Learning what a clostridial SpoIIIAH-like protein wants from a small helical binder

Target, a SpoIIIAH-like family protein from an unclassified Clostridium: MRAKNREALNALINNENLDASAKEAAVQDMLALNAIAEKENAAETLLMAKGFADPVVSITDGKVDVVVNAPSITDPQRAQIEDIVKRKTEISAENIVISLLNLGD
Starting binder, a 79-residue minibinder: SNLSDSEKFSLLYSKELQRAYQNPEELKEILEKVEKLYEKAKEAFEKGKFDPEFGEDMLERFKILIAILEELIKEYEAQ

The two are predicted to dock like this:
Amino acid sequence: MRAKNREALNALINNENLDASAKEAAVQDMLALNAIAEKENAAETLLMAKGFADPVVSITDGKVDVVVNAPSITDPQRAQIEDIVKRKTEISAENIVISLLNLGD
Amino acid sequence: SNLSDSEKFSLLYSKELQRAYQNPEELKEILEKVEKLYEKAKEAFEKGKFDPEFGEDMLERFKILIAILEELIKEYEAQ
């Protein structure tokens, strides 16, 4: 999906019939999508490194949904997830929702 | 949390698909992970750990994701 967005952006940038303003807007849209994905991936990678299983970090409209494969998490683990996600996404804890999906440990 | 099990699984499904499209060099690793998750989830479902409607949908979506990953691997290796 993001690779397809990069291909579409490249085709748009190379279109000589578009004015500079339209090209700049398309470039800014692509950069924003990539930046969101990079933050999600960075948070997920660090969560995995800290031992959380199958983490999903999804940023939508300034809010974050976090899903972890576990039957439960402790209060220290919840605080750790919040800290990691805040640092990587720059979104504050009141906009972070942590959910558990236990797929069979 | 206010997310249903179906919504949580949808986020996981979407993330694995996103990783597959963005990181084709990792496709076999992603497939192996998804297959392991599928087997664990199937065993848990057989033990009655999921709502039947959710569990059936989840296992079906796992099978779909595995088929997509296998096709992407074939396409990547054909290049």

The binder is built from three helices joined by loops. In the starting model, its first helix does most of the work. Lys8 lies along target strand residues Val67, Ser99, Leu100 and Leu101, Leu11 meets Val67, and Leu12 meets Val56. Lys15 forms salt bridges with Glu40 and Glu44 on a target helix. From the second helix, Lys33 pairs with target Asp54, and in the loop after it Phe50 rests on target Leu103. The site is thus a greasy strand surface with acidic residues beside it. Every structure and every verdict on binding here is computed, not measured in a laboratory.

Each mutant below is compared with the template, meaning the best design so far. At first, that is the starting binder.

1. With respect to the target, is the serine 1 to alanine mutant predicted to bind more tightly than the template? No; predicted binding is essentially unchanged, and the template stays as it is. Ser1 sits in the loop before the first helix and only grazes target Val97. Ala1 does the same. With so little contact to begin with, losing a hydroxyl here probably costs nothing.

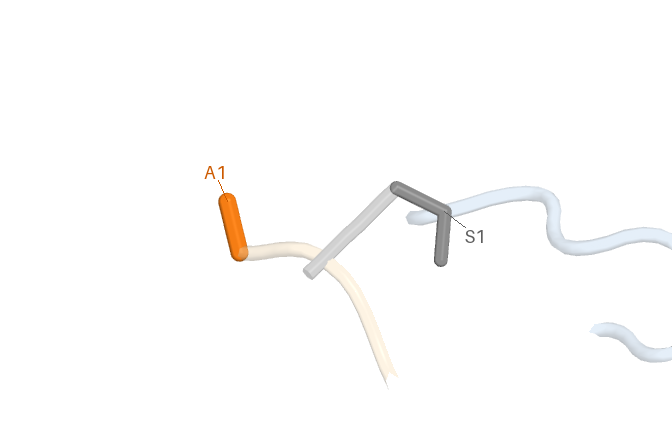
Serine 1 to alanine, with the old side chain in gray and the new one in orange; no target residue (these would be blue) is close enough to be drawn. In every panel, a dashed line is a polar contact in that particular model; the description keeps to bonds found in a majority of the models.

2. Is the lysine 8 to methionine mutant predicted to be worse at binding than the template? Yes, far worse, so the template keeps Lys8. In the template, this first-helix lysine lies against Val67, Ser99, Leu100 and Leu101 of the target and hydrogen-bonds to the backbone of Leu100. The mutant yields no trustworthy pose to compare. Methionine is similar in length but cannot make that hydrogen bond, which may contribute; the contacts alone do not settle it.

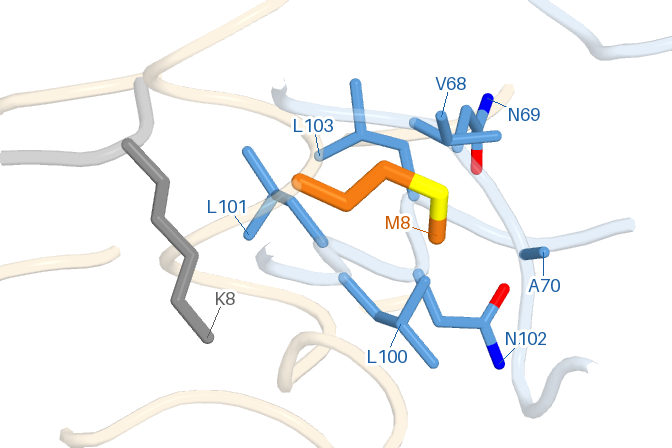
Lysine 8 to methionine, laid onto the earlier design's pose, near target residues Asn69, Leu100, Leu101 and Leu103.

3. Does methionine 58 to isoleucine make this binder stickier to the target, by prediction? No, much less sticky, and the substitution is dropped. Met58 is on the third helix, where it lightly touches target Leu103. No reliable pose emerges for Ile58. Isoleucine is a stiffer, branched side chain, so it may fit poorly where flexible methionine sat, but one light contact does not explain so large a predicted fall.

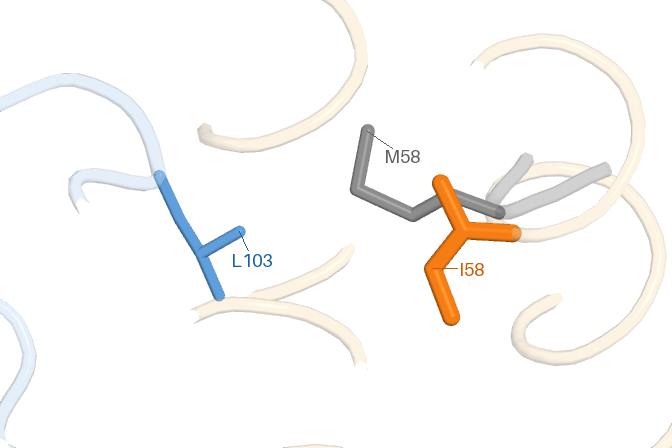
Methionine 58 to isoleucine, laid onto the earlier design's pose, near target Leu103.

4. Is a triple mutant, with lysine 8 to arginine, leucine 11 to asparagine and glutamine 22 to histidine, a predicted upgrade? No, a steep downgrade, and the template is unchanged. All three positions are on the first helix. Before the change, Lys8 makes the strand contacts already described, Leu11 sits on target Val67, and Gln22 grazes target Asn41. The mutant's pose is too uncertain to read. Polar Asn11 is probably a poor partner for greasy Val67, though the three substitutions cannot be separated.

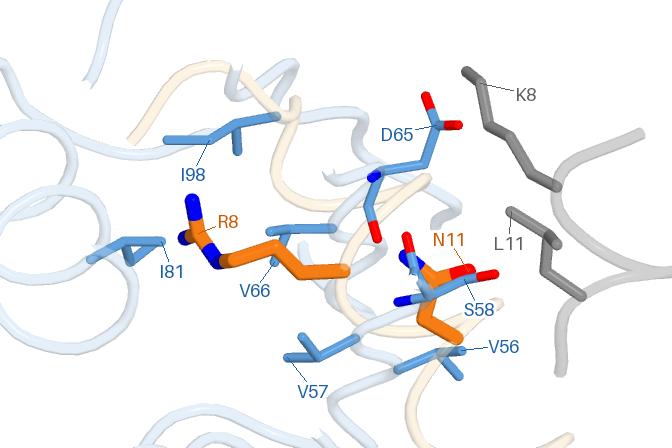
Lysine 8 to arginine and leucine 11 to asparagine, laid onto the earlier design's pose, near target residues Val56, Ser58, Asp65 and Ile98.

5. Describe the predicted binding consequence of combining leucine 12 to phenylalanine, tyrosine 21 to phenylalanine and phenylalanine 62 to methionine. Decline. The template stands. Leu12 rests on target Val56, but Phe12 only skims it. At the far end of the same helix, residue 21 moves from a light touch on target Lys4 to a firmer contact with target Leu9. On the third helix, Phe62 loses its light touch on target Leu103 when it becomes methionine. The whole pose shifts, so no single substitution can be blamed.

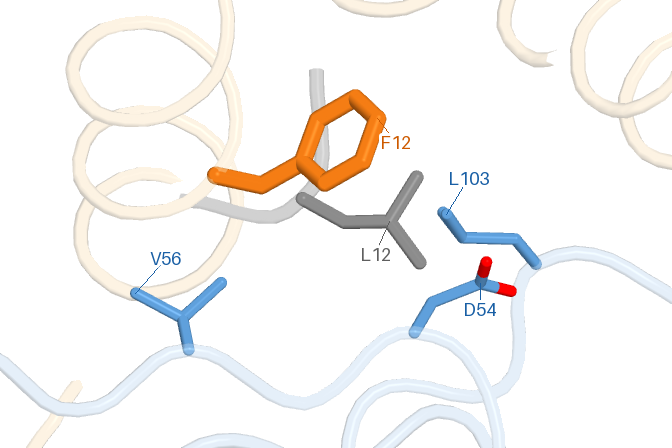
Leucine 12 to phenylalanine, near target residues Asp54, Val56 and Leu103.

6. In what direction, if any, would leucine 11 to tyrosine, lysine 15 to tyrosine and lysine 33 to arginine together move predicted binding? Sharply downward, and none of the three is kept. In the template, Leu11 covers target Val67, Lys15 bridges to Glu40 and Glu44, and Lys33 bridges to Asp54. The mutant has no dependable pose. Arginine keeps the positive charge at 33, but tyrosine removes it at 15, opposite two target glutamates. That is a plausible part of the loss, not a proven one.

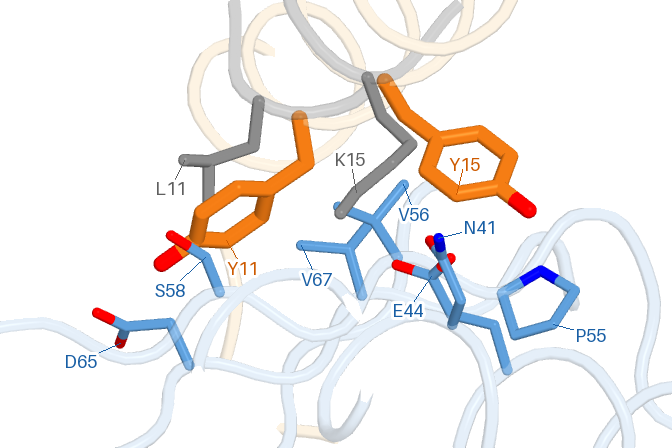
Leucine 11 to tyrosine and lysine 15 to tyrosine, laid onto the earlier design's pose, near target residues Asn41, Glu44, Val56 and Val67.

7. With respect to the target, is the leucine 27 to alanine mutant predicted to bind more tightly than the template? Yes, it is, and Ala27 joins the template. This position is on the second helix and has no steady contact with the target before or after. The interface therefore offers no explanation; any benefit must be indirect.

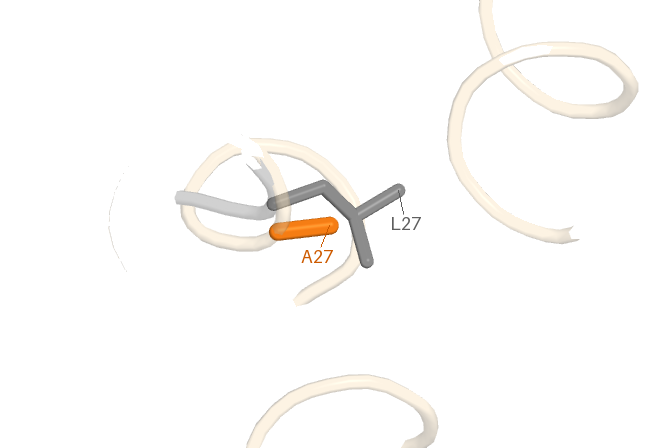
Leucine 27 to alanine, with no target residue close enough to be drawn.

8. Is the phenylalanine 50 to tyrosine mutant predicted to be worse at binding than the template? No, it's better, and the template now carries Tyr50 as well as Ala27. In the loop between the second and third helices, Phe50 rests on target Leu103. Tyr50 instead hydrogen-bonds to the backbone of target Asn102 and Gly104. Nearby, Ala44 now packs against Gly104 and Lys49 hydrogen-bonds to its backbone. Tyrosine's hydroxyl, which phenylalanine lacks, is the likely reason.

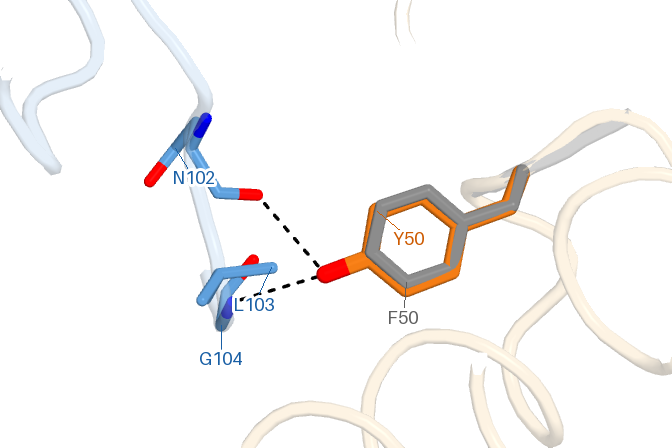
Phenylalanine 50 to tyrosine, the old binder laid onto the new pose, near target residues Asn102, Leu103 and Gly104.

9. Does combining leucine 12 to tyrosine, glutamine 22 to methionine and glutamine 79 to methionine make this binder stickier, by prediction? No, less sticky, so the template holds. Residue 12 leaves target Val56 for Asp54, residue 22 swaps a light touch on Asn41 for one on Asn34, and residue 79, in the tail, loses its contact with Lys4. Phe9 gains Leu103 and Arg19 gains a hydrogen bond to the backbone of Pro55, while Leu37 loses Asp54. Trading a greasy partner for a charged one at 12 may hurt, but the trio hides which change matters.

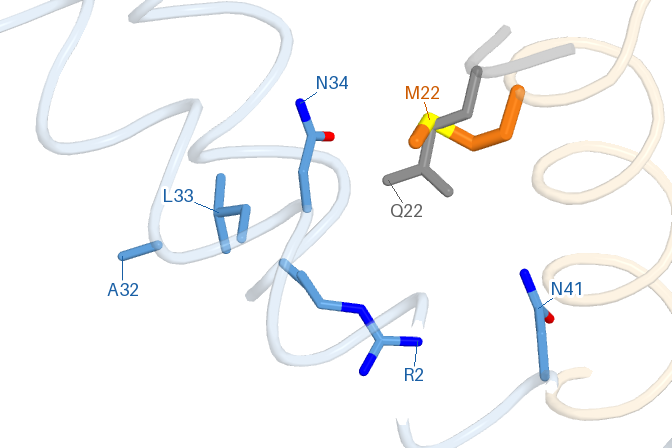
Glutamine 22 to methionine, near target residues Ala32, Leu33, Asn34 and Asn41.

10. Is the triple mutant with lysine 8 to arginine, lysine 15 to arginine and glutamine 79 to leucine a predicted upgrade? No, a severe downgrade, and the template is untouched. Yet Arg8 keeps the hydrogen bond to the backbone of target Leu100 and most of its packing, and Arg15 keeps both glutamate bridges while adding a hydrogen bond to Asn41. Ser1 even gains Ser99. Leu79 does lose target Lys4, but the contacts do not account for a drop this large.

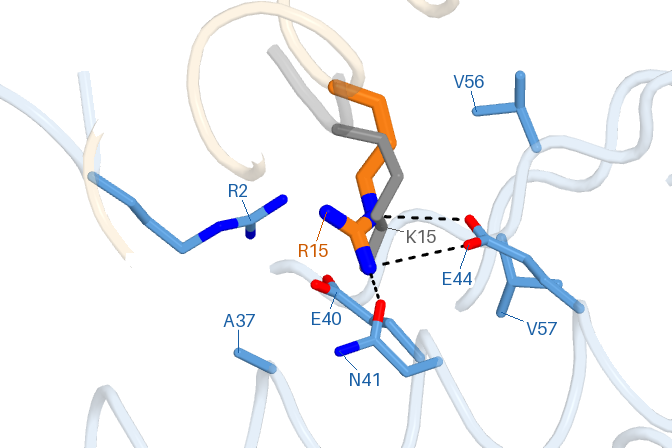
Lysine 15 to arginine, near target residues Glu40, Asn41, Glu44 and Val56.

11. Describe the predicted binding consequence of arginine 19 to tyrosine, tyrosine 21 to isoleucine and glutamine 79 to isoleucine together. Decline, and a large one; the template remains. Arg19 gives up a salt bridge with target Glu44 for a light touch on Asn41. Tyr21 leaves target Leu9 and Leu12, and Ile21 hydrogen-bonds to Lys4 through its own backbone. Residue 79 again loses Lys4. Losing positive charge beside Glu44 is a reasonable suspect, though not an isolated one.

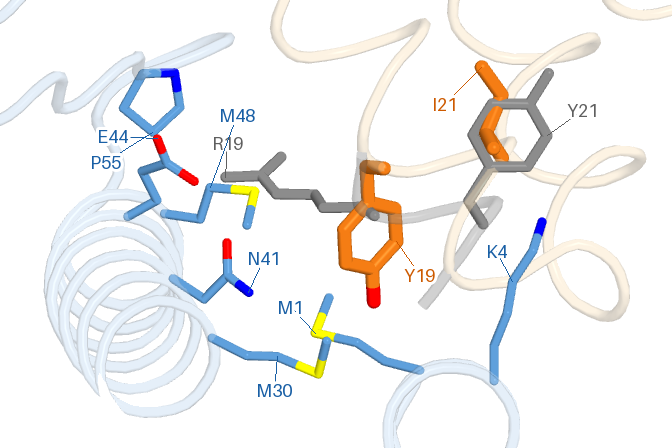
Arginine 19 to tyrosine and tyrosine 21 to isoleucine, near target residues Lys4, Asn41, Glu44 and Pro55.

12. In what direction, if any, would lysine 15 to arginine, on its own, move predicted binding? Downward, so Lys15 stays. Arg15 preserves the salt bridges with target Glu40 and Glu44 and the packing on Glu44 and Val56, and it adds a hydrogen bond to Asn41. On paper that looks richer. The contacts do not explain the loss; arginine's greater bulk may simply suit this spot less well.

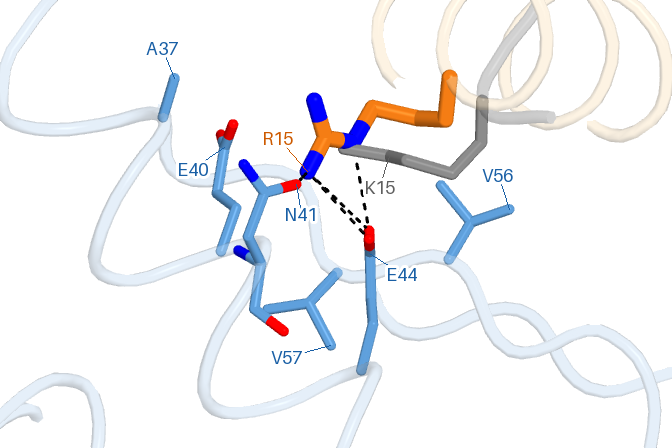
Lysine 15 to arginine, alone, near target residues Glu40, Asn41, Glu44 and Val56.

13. With respect to the target, is the alanine 41 to serine mutant predicted to bind more tightly than the template? No, predicted binding is essentially unchanged, and Ala41 is retained. On the second helix, Ala41 lightly touches target Gly104, while Ser41 hydrogen-bonds to that residue's backbone. Phe9 gains Leu103 as Leu37 loses Asp54. The added hydrogen bond seems to bring little net benefit.

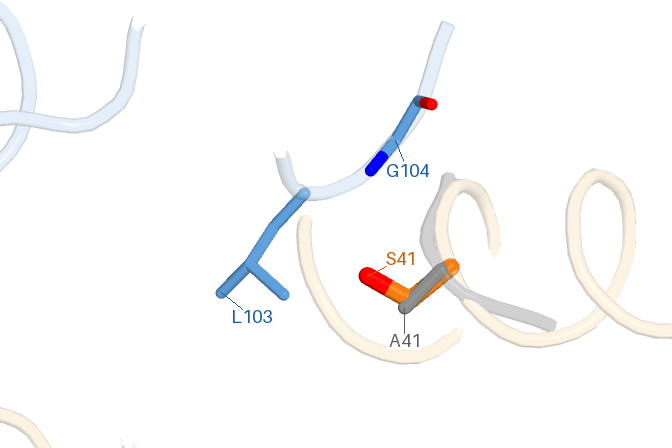
Alanine 41 to serine, near target residues Leu103 and Gly104.

14. Is the mutant with lysine 8 to alanine, leucine 12 to phenylalanine and arginine 61 to alanine predicted to be worse at binding than the template? No, it's better, and all three substitutions enter the template. Ala8 still packs on target Val67 and Leu101, despite losing the hydrogen bond to Leu100. Phe12 moves from Val56 to Leu103. Residue 61, on the third helix, has no steady contact either way. Leu3 gains Ser99, partly through a backbone hydrogen bond, and Leu11 gains Ser58, while Asp5 and Leu37 each lose a contact. Small, nonpolar Ala8 may let the helix sit well on the strands, but the trio shares the credit.

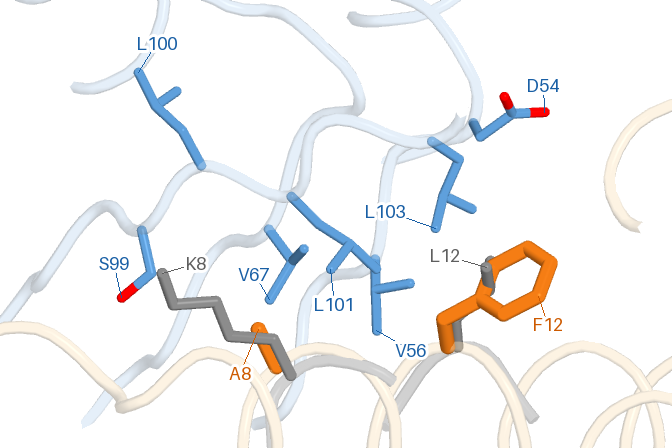
Lysine 8 to alanine and leucine 12 to phenylalanine, near target residues Val56, Val67, Leu101 and Leu103.

15. Does combining asparagine 2 to proline, serine 4 to threonine and glutamate 53 to tyrosine make this binder stickier, by prediction? Yes, stickier, and the template takes all three. The contacts do not show why. Asn2 gives up a hydrogen bond to the backbone of target Ile98, and Pro2 only brushes Val97, Ile98 and Ser99. Residues 4 and 53 have no steady target contact before or after, and Lys49 loses its packing on Gly104.

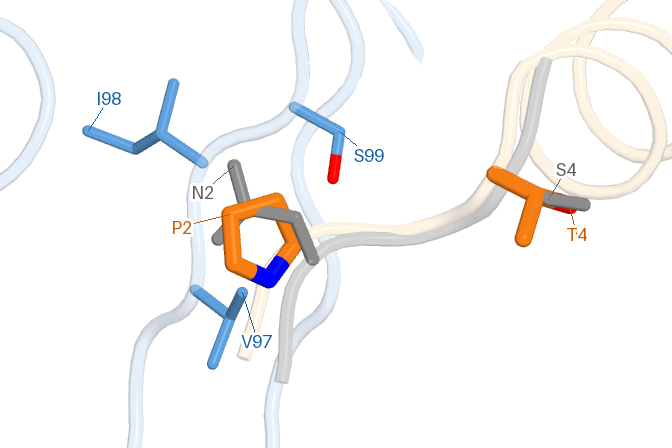
Asparagine 2 to proline and serine 4 to threonine, the old binder laid onto the new pose, near target residues Val97, Ile98 and Ser99.

16. Is the mutant with serine 10 to phenylalanine, lysine 49 to aspartate and tyrosine 50 to phenylalanine a predicted upgrade? No, a drastic downgrade, and the template is kept. Lys49 hydrogen-bonds to target Asn102 and to the backbone of Asn102 and Gly104; Asp49 touches nothing steadily. Phe50 packs on Asn102 but loses Tyr50's hydrogen bonds to the same backbone. Residue 10 has no steady contact in either form. A few contacts appear elsewhere, and others vanish. Loss of this loop's hydrogen bonds probably matters, though the shares are unknown.

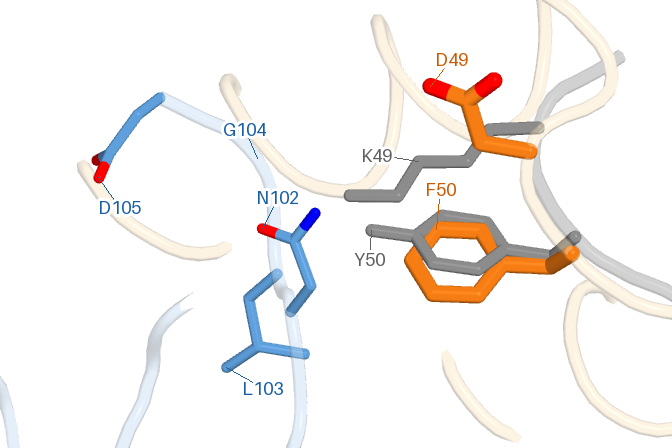
Lysine 49 to aspartate and tyrosine 50 to phenylalanine, near target residues Asn102, Leu103, Gly104 and Asp105.

17. Describe the predicted binding consequence of leucine 37 to methionine. Decline. Leu37 stays in the template. On the second helix, it packs against target Leu103, whereas Met37 rests on Asp54. Exchanging a greasy partner for a charged one is a likely reason.

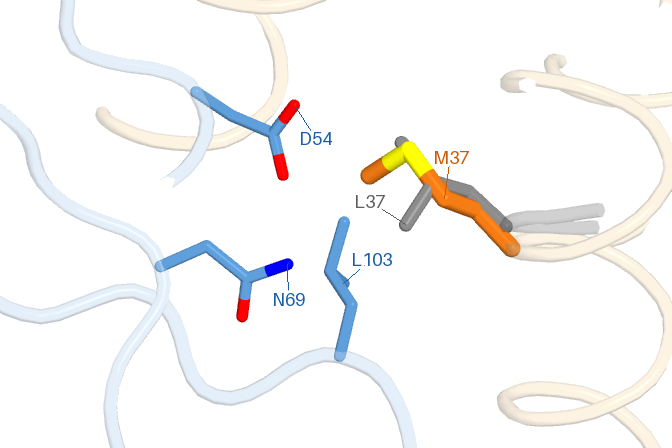
Leucine 37 to methionine, near target residues Asp54, Asn69 and Leu103.

18. In what direction, if any, would alanine 61 to serine move predicted binding? No direction; it stays put, as does the template. Neither side chain has a steady contact with the target, so a small polar change here has little to act on.

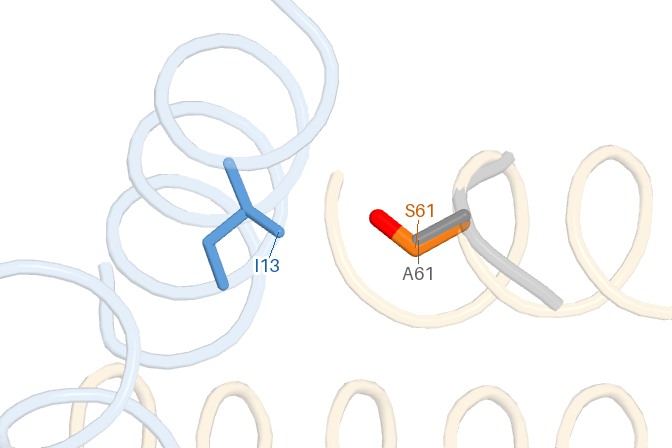
Alanine 61 to serine, near target Ile13.

The overall best is therefore the template from the proline 2, threonine 4 and tyrosine 53 mutant, which also carries Ala8, Phe12, Ala27, Tyr50 and Ala61. It is predicted to bind far better than the starting binder.

Final binder: SPLTDSEAFSLFYSKELQRAYQNPEEAKEILEKVEKLYEKAKEAFEKGKYDPYFGEDMLEAFKILIAILEELIKEYEAQ

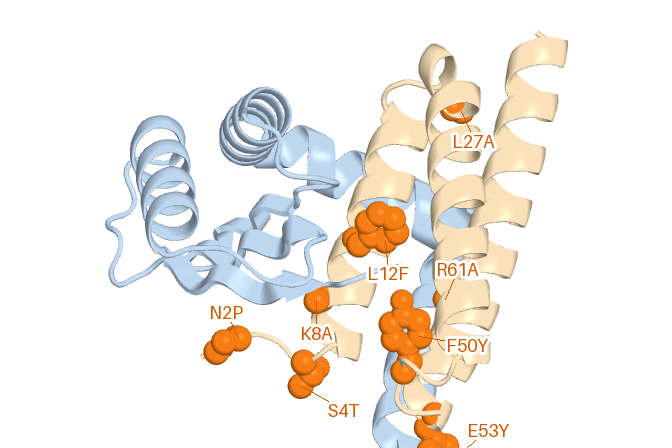
The whole final complex, with the target in pale blue, the binder in pale orange and the side chains that differ from the start shown as orange spheres.

What does this target want from a binder? The predictions favor a first helix with a nonpolar face for the strands: Leu11 on Val67 and Ser58, and a small Ala8 on Val67 and Leu101. At 8, methionine alone fares far worse, and arginine appears only in failing groups; alanine succeeds, but in company. Phenylalanine at 12 appears in one losing trio and one winning trio, so its value depends on context or partners.

Beside the strands, the target's acidic residues call for positive charge: Lys15 for Glu40 and Glu44, Arg19 for Glu44, Lys33 for Asp54. Charge alone is not enough, since arginine at 15 is predicted to be weaker than lysine. Around Asn102 to Gly104, the predictions favor side chains that hydrogen-bond to the backbone, with Tyr50 supported by a single substitution and Lys49 by a grouped one. Leu37 should stay leucine, facing Leu103.

What to avoid is polar or bulky replacement at 11, loss of positive charge at 15 or 19, and aspartate at 49, though each warning comes from grouped changes. Isoleucine at 58 is a clearer risk, having failed alone. Positions 1, 41 and 61 tolerate the small swaps tried, and Ala27 helps without touching the target, a reminder that contacts do not tell the whole story.